# Editing a minibinder against a firefly DUF4806 protein

The target is a DUF4806 domain-containing protein from the firefly Photinus pyralis, and the sequence used may be just one domain of it.

Target sequence: MLTAIKLDLDELKLKNGKTNQPDQVSIPEFPLQSVEDLETFERNLQTDEEFKVKVIKYFKYVGGTSLRDITTRCLKKSFTNSLCEKCSWKGWRNNNYKVEDLILIKCLYDAISSVFQCTEKEFEIMVRDYLRHGKQRREREEKNKSKNDVV

Starting minibinder, 78 residues: SAVEEARDAYEAAFEFLDDYENYLFLQKEPPSLLPDDPEDEDAGNLTEFYDKLASYTEEEVVANYESALSDYEAALAA

The target's site is mostly helical. It mixes basic residues (R68, K76, K121, R128, R132, R137, R140), acids (E122, E124, D129) and hydrophobic residues (L67, I125, M126), with W92 and R93 in a loop. The binder meets it with two helices and the loop between them.

Every structure and effect on binding described here is predicted by computation rather than measured. Each mutant is made from and compared with the reference, the best design so far.

## Mutant 1: L33P and D42T

Proline replaces the binder's loop residue L33, which touches target L67, E122, I125 and M126 and makes a backbone hydrogen bond with R68. Threonine replaces D42, the helix 2 partner of target R137. The predicted effect is strongly negative, and no reliable pose emerges. Proline may distort the loop, but the lost charge could also matter.

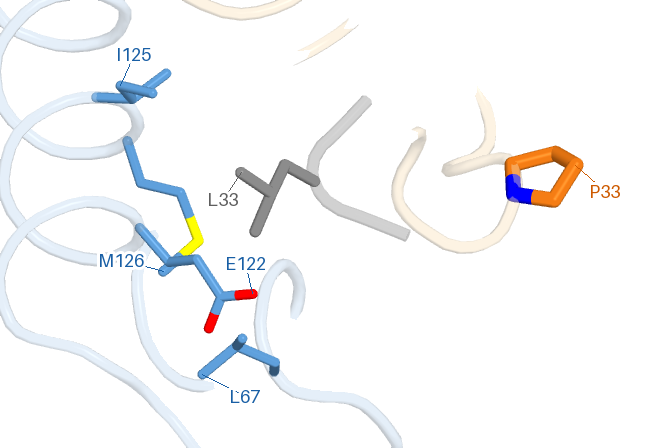
L33P is overlaid on the earlier pose, with the old side chain gray, the new one orange, and target L67, E122, I125 and M126 blue. Here and below, any dashes link polar atoms that lie close in one sampled model; only those that persist from model to model count as bonds in the text.

## Mutant 2: F49E

In binder helix 2, F49 rests against target R132. With glutamate there, the mutant scores far below the reference and cannot be placed confidently. The ring probably offers arginine a packing surface that an opposite charge does not replace.

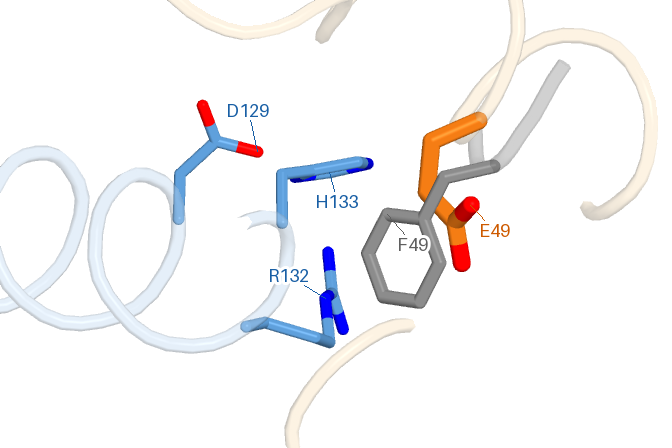
F49E is shown with target D129, R132 and H133.

## Mutant 3: F14L and N45D

Binder F14, in helix 1, touches target W92, while N45, in helix 2, lies against target H133 and Q136. The calculation favors this pair of edits, and the mutant becomes the reference. Both new residues keep those contacts, and D45 and nearby D42 gain salt bridges to target R140. Better charge pairing is a plausible reason, although neither edit is tested alone.

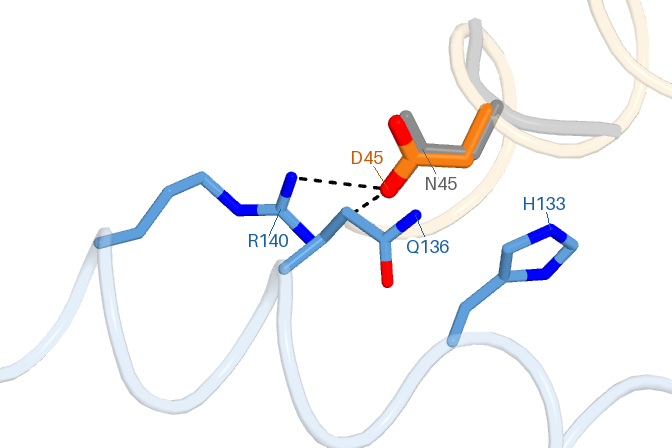
N45D is shown with target H133, Q136 and R140.

## Mutant 4: A12E

Glutamate replaces A12, which meets target R93 from helix 1. The predicted effect is neutral, so the reference stays. E12 touches R93 without forming a salt bridge, which may be why the charge adds nothing.

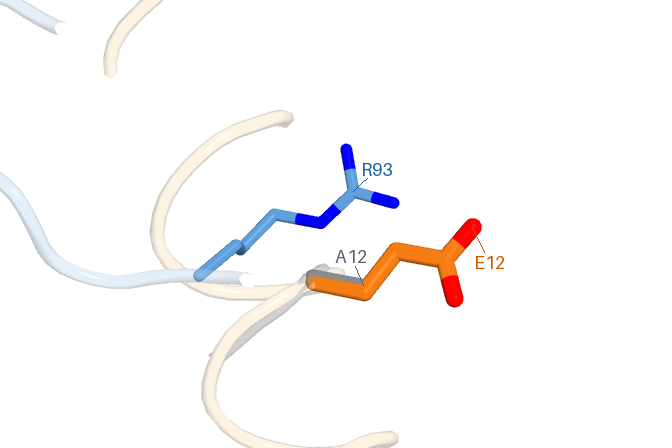
A12E appears beside target R93.

## Mutant 5: F25Y

This edit adds a hydroxyl to F25, a helix 1 residue lying across target K121, E122 and I125. The mutant scores about level with the reference and is not kept. Y25 loses the E122 contact and hydrogen-bonds to target T119, apparently an even trade.

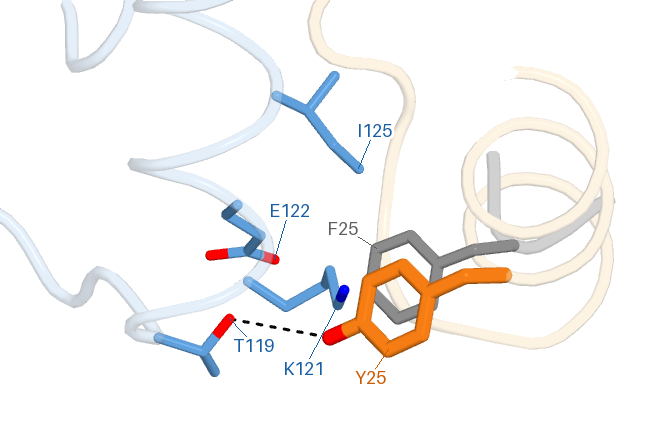
F25Y is drawn with target T119, K121, E122 and I125.

## Mutant 6: P30S

P30, in the binder's loop, has no consistent target contact. The serine mutant is a better predicted binder and becomes the reference. S30 touches target E122 and hydrogen-bonds to it. Elsewhere, binder E41 swaps its salt bridge from target K76 to R140, and P35 and D40 leave target R68. The gain probably reflects the new hydrogen bond, a loop freed from proline's constraint, or both.

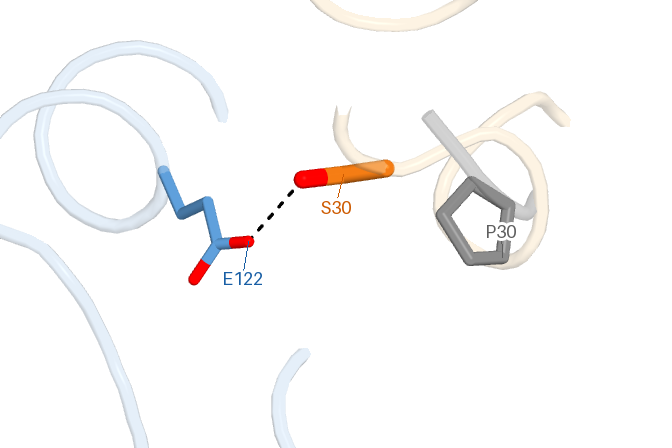
P30S appears beside target E122.

## Mutant 7: D18N and L33D

In helix 1, D18 touches target W92 and pairs with R128, close to the like-charged E124. Binder L33 rests on target L67 and E122. The double mutant is far inferior by the score. N18 only grazes W92 and R128, while D33 loses L67 and brings its charge near E122. Repulsion and lost packing likely contribute, as may the missing salt bridge.

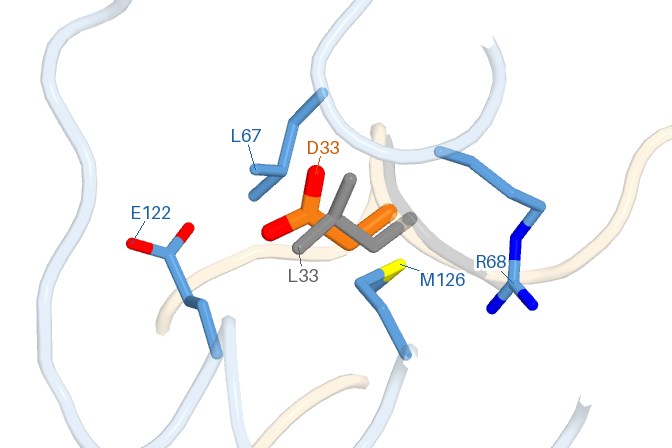
L33D is shown with target L67, R68, E122 and M126.

## Mutant 8: N22S

N22, in helix 1, hydrogen-bonds to target K121 and touches I125. The calculation has no clear preference for serine, so asparagine stays. S22 keeps both contacts, which may explain the tolerance, but its added hydrogen bond to target R128 brings no evident benefit.

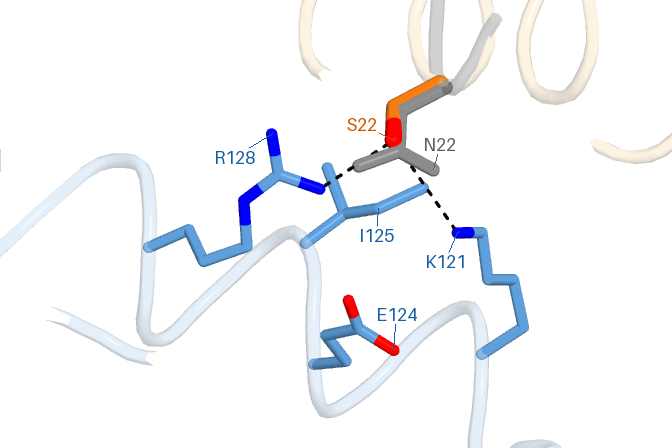
N22S is drawn with target K121, E124, I125 and R128.

## Mutant 9: A12Q and Y50H

Binder A12 touches target R93, and Y50, in helix 2, leans on target D129 and hydrogen-bonds to it. The predicted effect is neutral, and the reference is unchanged. Q12 still meets R93, but H50 has no lasting contact, and binder D18 loses its salt bridge. A new hydrogen bond from binder E11 to the R93 backbone may compensate.

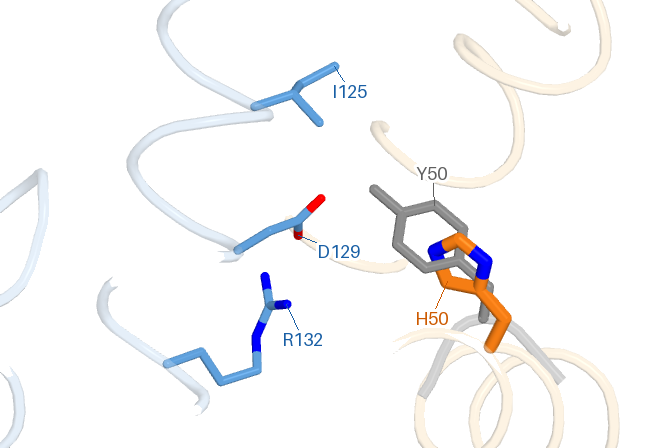
Y50H is shown with target I125, D129 and R132.

## Mutant 10: E15W and F49E

E15, in helix 1, forms a salt bridge with target R93, while binder F49 now touches target R132 and H133. This mutant is disfavored by the calculation. W15 lies against target W92 and R93 without the salt bridge, and E49 keeps both neighbors. Losing the F49 ring may again be costly, but the contacts do not explain why the penalty is milder than for F49E alone in the starting design.

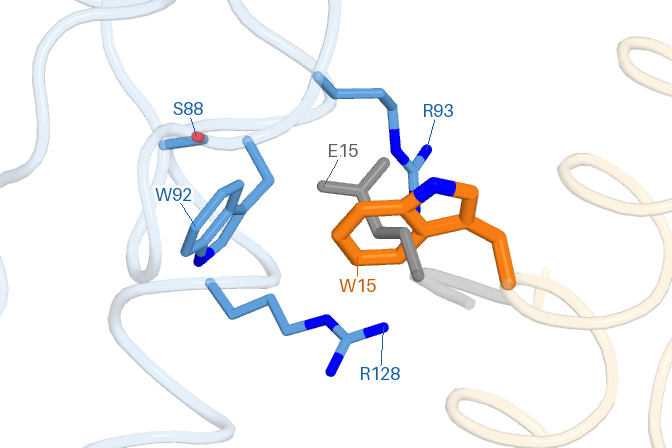
E15W appears with target S88, W92, R93 and R128.

## Mutant 11: A12K and D19Y

Both edits fall in helix 1, where A12 touches target R93 and D19 forms salt bridges with target R128 and R132. The mutant is a poorer predicted binder. Y19 merely rests against R132, and K12 puts a positive charge beside R93. Either change could suit this arginine-rich surface less well.

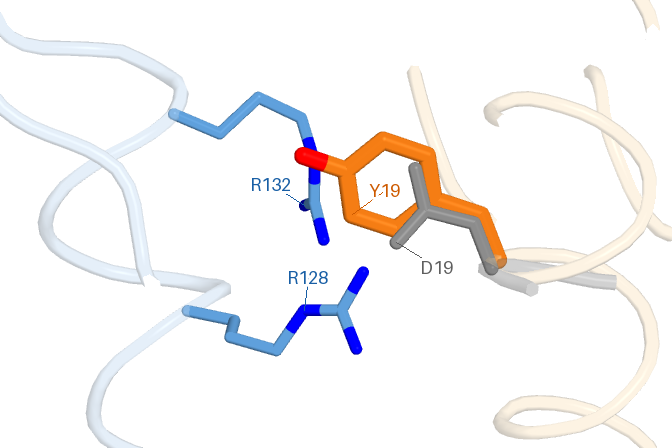
D19Y is drawn with target R128 and R132.

## Mutant 12: D18S and L46N

Serine replaces D18, the partner of target R128, and asparagine replaces L46, which touches target R68 and D129 from helix 2. The mutant scores about the same and is set aside. S18 hydrogen-bonds to R128, and N46 to target R132 and H133. These bonds, with relief of the repulsion from target E124, may offset the lost salt bridge.

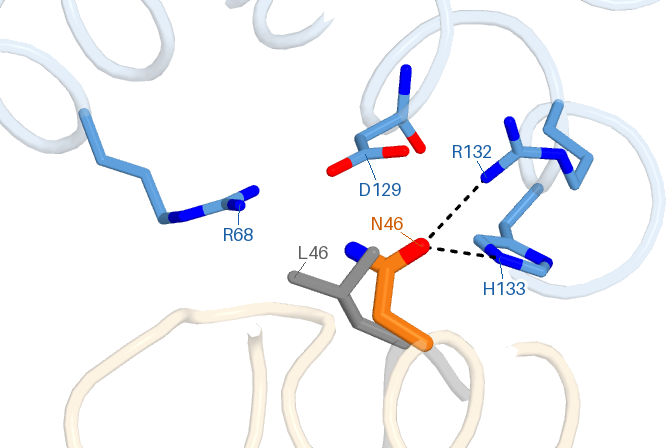
L46N is shown with target R68, D129, R132 and H133.

## Mutant 13: L26N and S30L

L26, in helix 1, sits on target I125, and the loop's S30 hydrogen-bonds to target E122. Changing both has a negative predicted effect. N26 still reaches I125, but L30 only brushes it and loses E122, while binder N22 and F25 come away from I125. The missing hydrogen bond and poorer hydrophobic packing are both plausible causes.

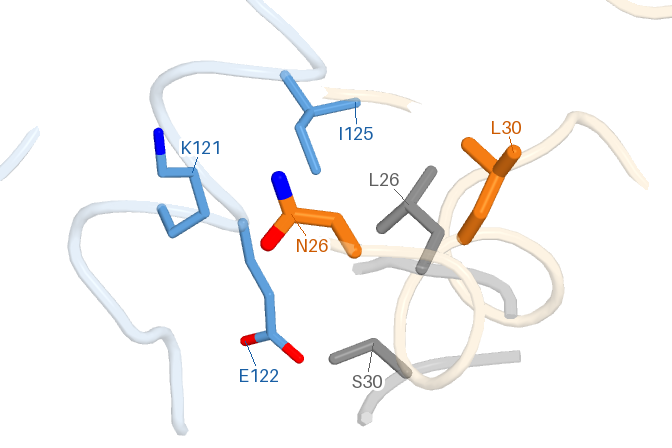
L26N and S30L appear with target K121, E122 and I125.

## Mutant 14: L46D and Y50I

Binder L46 and Y50 both contact target D129, and L46 also touches R68. With both replaced, the mutant scores far below the reference. D46 sits near the like-charged D129, and I50 makes no stable contact. Since mutants carrying L46N or Y50H are tolerated, repulsion is the likeliest explanation, though L46D is not isolated.

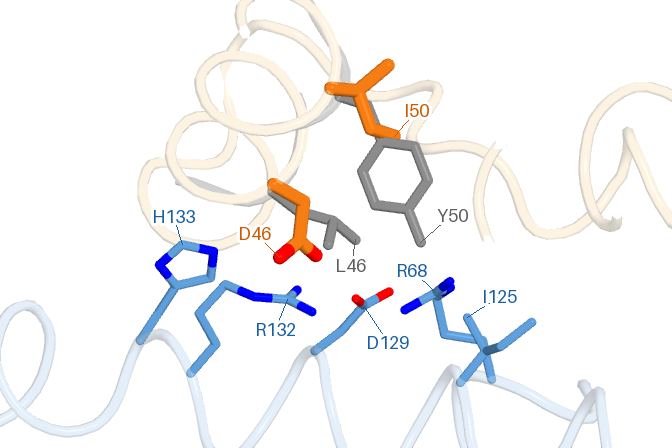
L46D and Y50I are drawn with target R68, I125, D129, R132 and H133.

## Mutant 15: E11Y and D36F

Aromatic residues replace two binder acids: E11, which touches target W92 and R93 from helix 1, and D36, a loop residue without a regular partner. The mutant is superior by the score and becomes the reference. Y11 lies against W92 and F36 against target R68, while binder E41 and D42 regain salt bridges to target K76 and R137, respectively. Either ring may help by giving its partner a broad, flat surface.

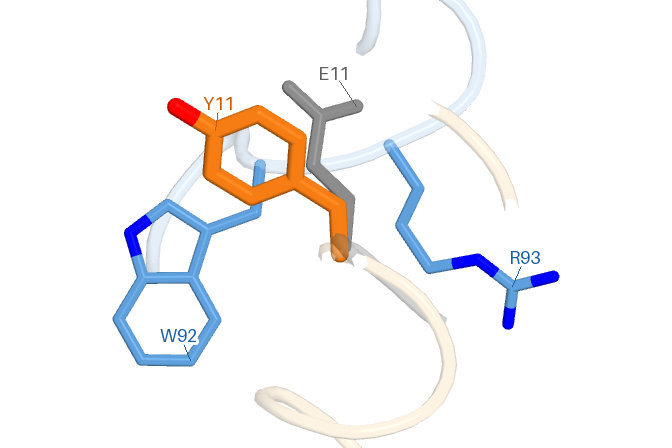
E11Y is shown with target W92 and R93.

## Mutant 16: A12E and F25Y

Two earlier edits return together, at A12, beside target R93, and F25, against target K121 and I125. The predicted effect is neutral, and the reference stands. E12 again forms no salt bridge, and Y25 trades I125 for a hydrogen bond to target T119, seemingly without net gain.

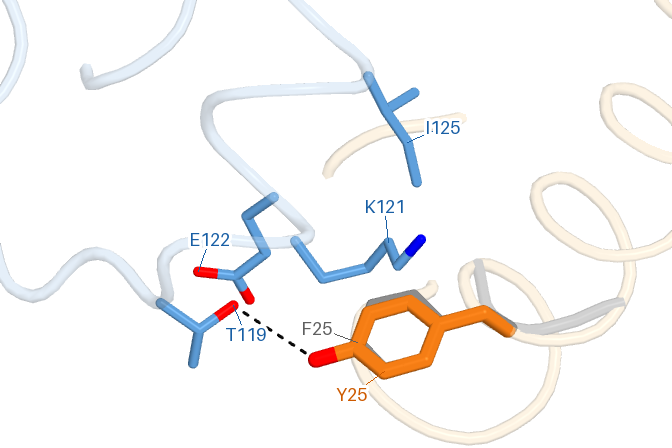
F25Y appears with target T119, K121, E122 and I125.

## The final design

The best design is mutant 15, which carries E11Y, F14L, P30S, D36F and N45D. It is a far better predicted binder than the start, and its interface is modelled with confidence.

Final sequence: SAVEEARDAYYAALEFLDDYENYLFLQKESPSLLPFDPEDEDAGDLTEFYDKLASYTEEEVVANYESALSDYEAALAA

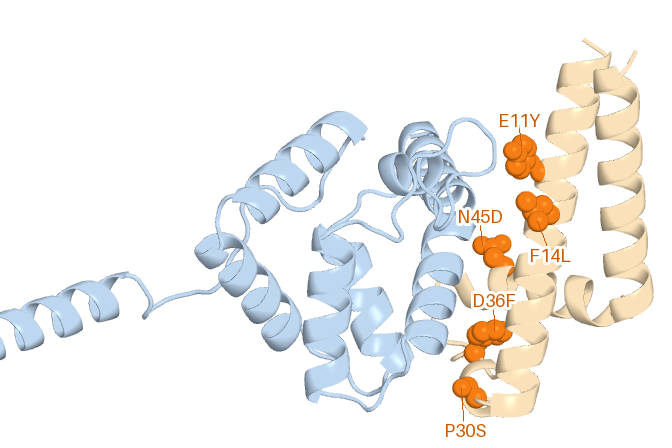
The final complex shows the target in pale blue and the binder in pale orange, with side chains that differ from the start as orange spheres.

## What this target wants from a binder

The predictions favor acids facing the target's basic residues: binder E15 at R93, D19 at R128 and R132, and E41, D42 and D45 around K76, R137 and R140. They also favor aromatic or hydrophobic packing, with binder Y11 and L14 on W92, F25 and L26 on I125, L33 on L67, F36 on R68 and F49 on R132. At binder position 30 they prefer serine, a small hydrogen-bond donor to target E122. Single edits support the preferences for S30 and F49, while the rest depend on paired edits or modelled contacts.

The calculation disfavors glutamate at binder position 49 and designs with an acid at 33 or 46, beside target E122 or D129. It also disfavors mutants with proline at 33 or an aromatic residue in place of the acid at 15 or 19. An extra hydrogen bond is no guarantee of improvement, as those added at binder positions 22 and 25 leave predicted binding about the same.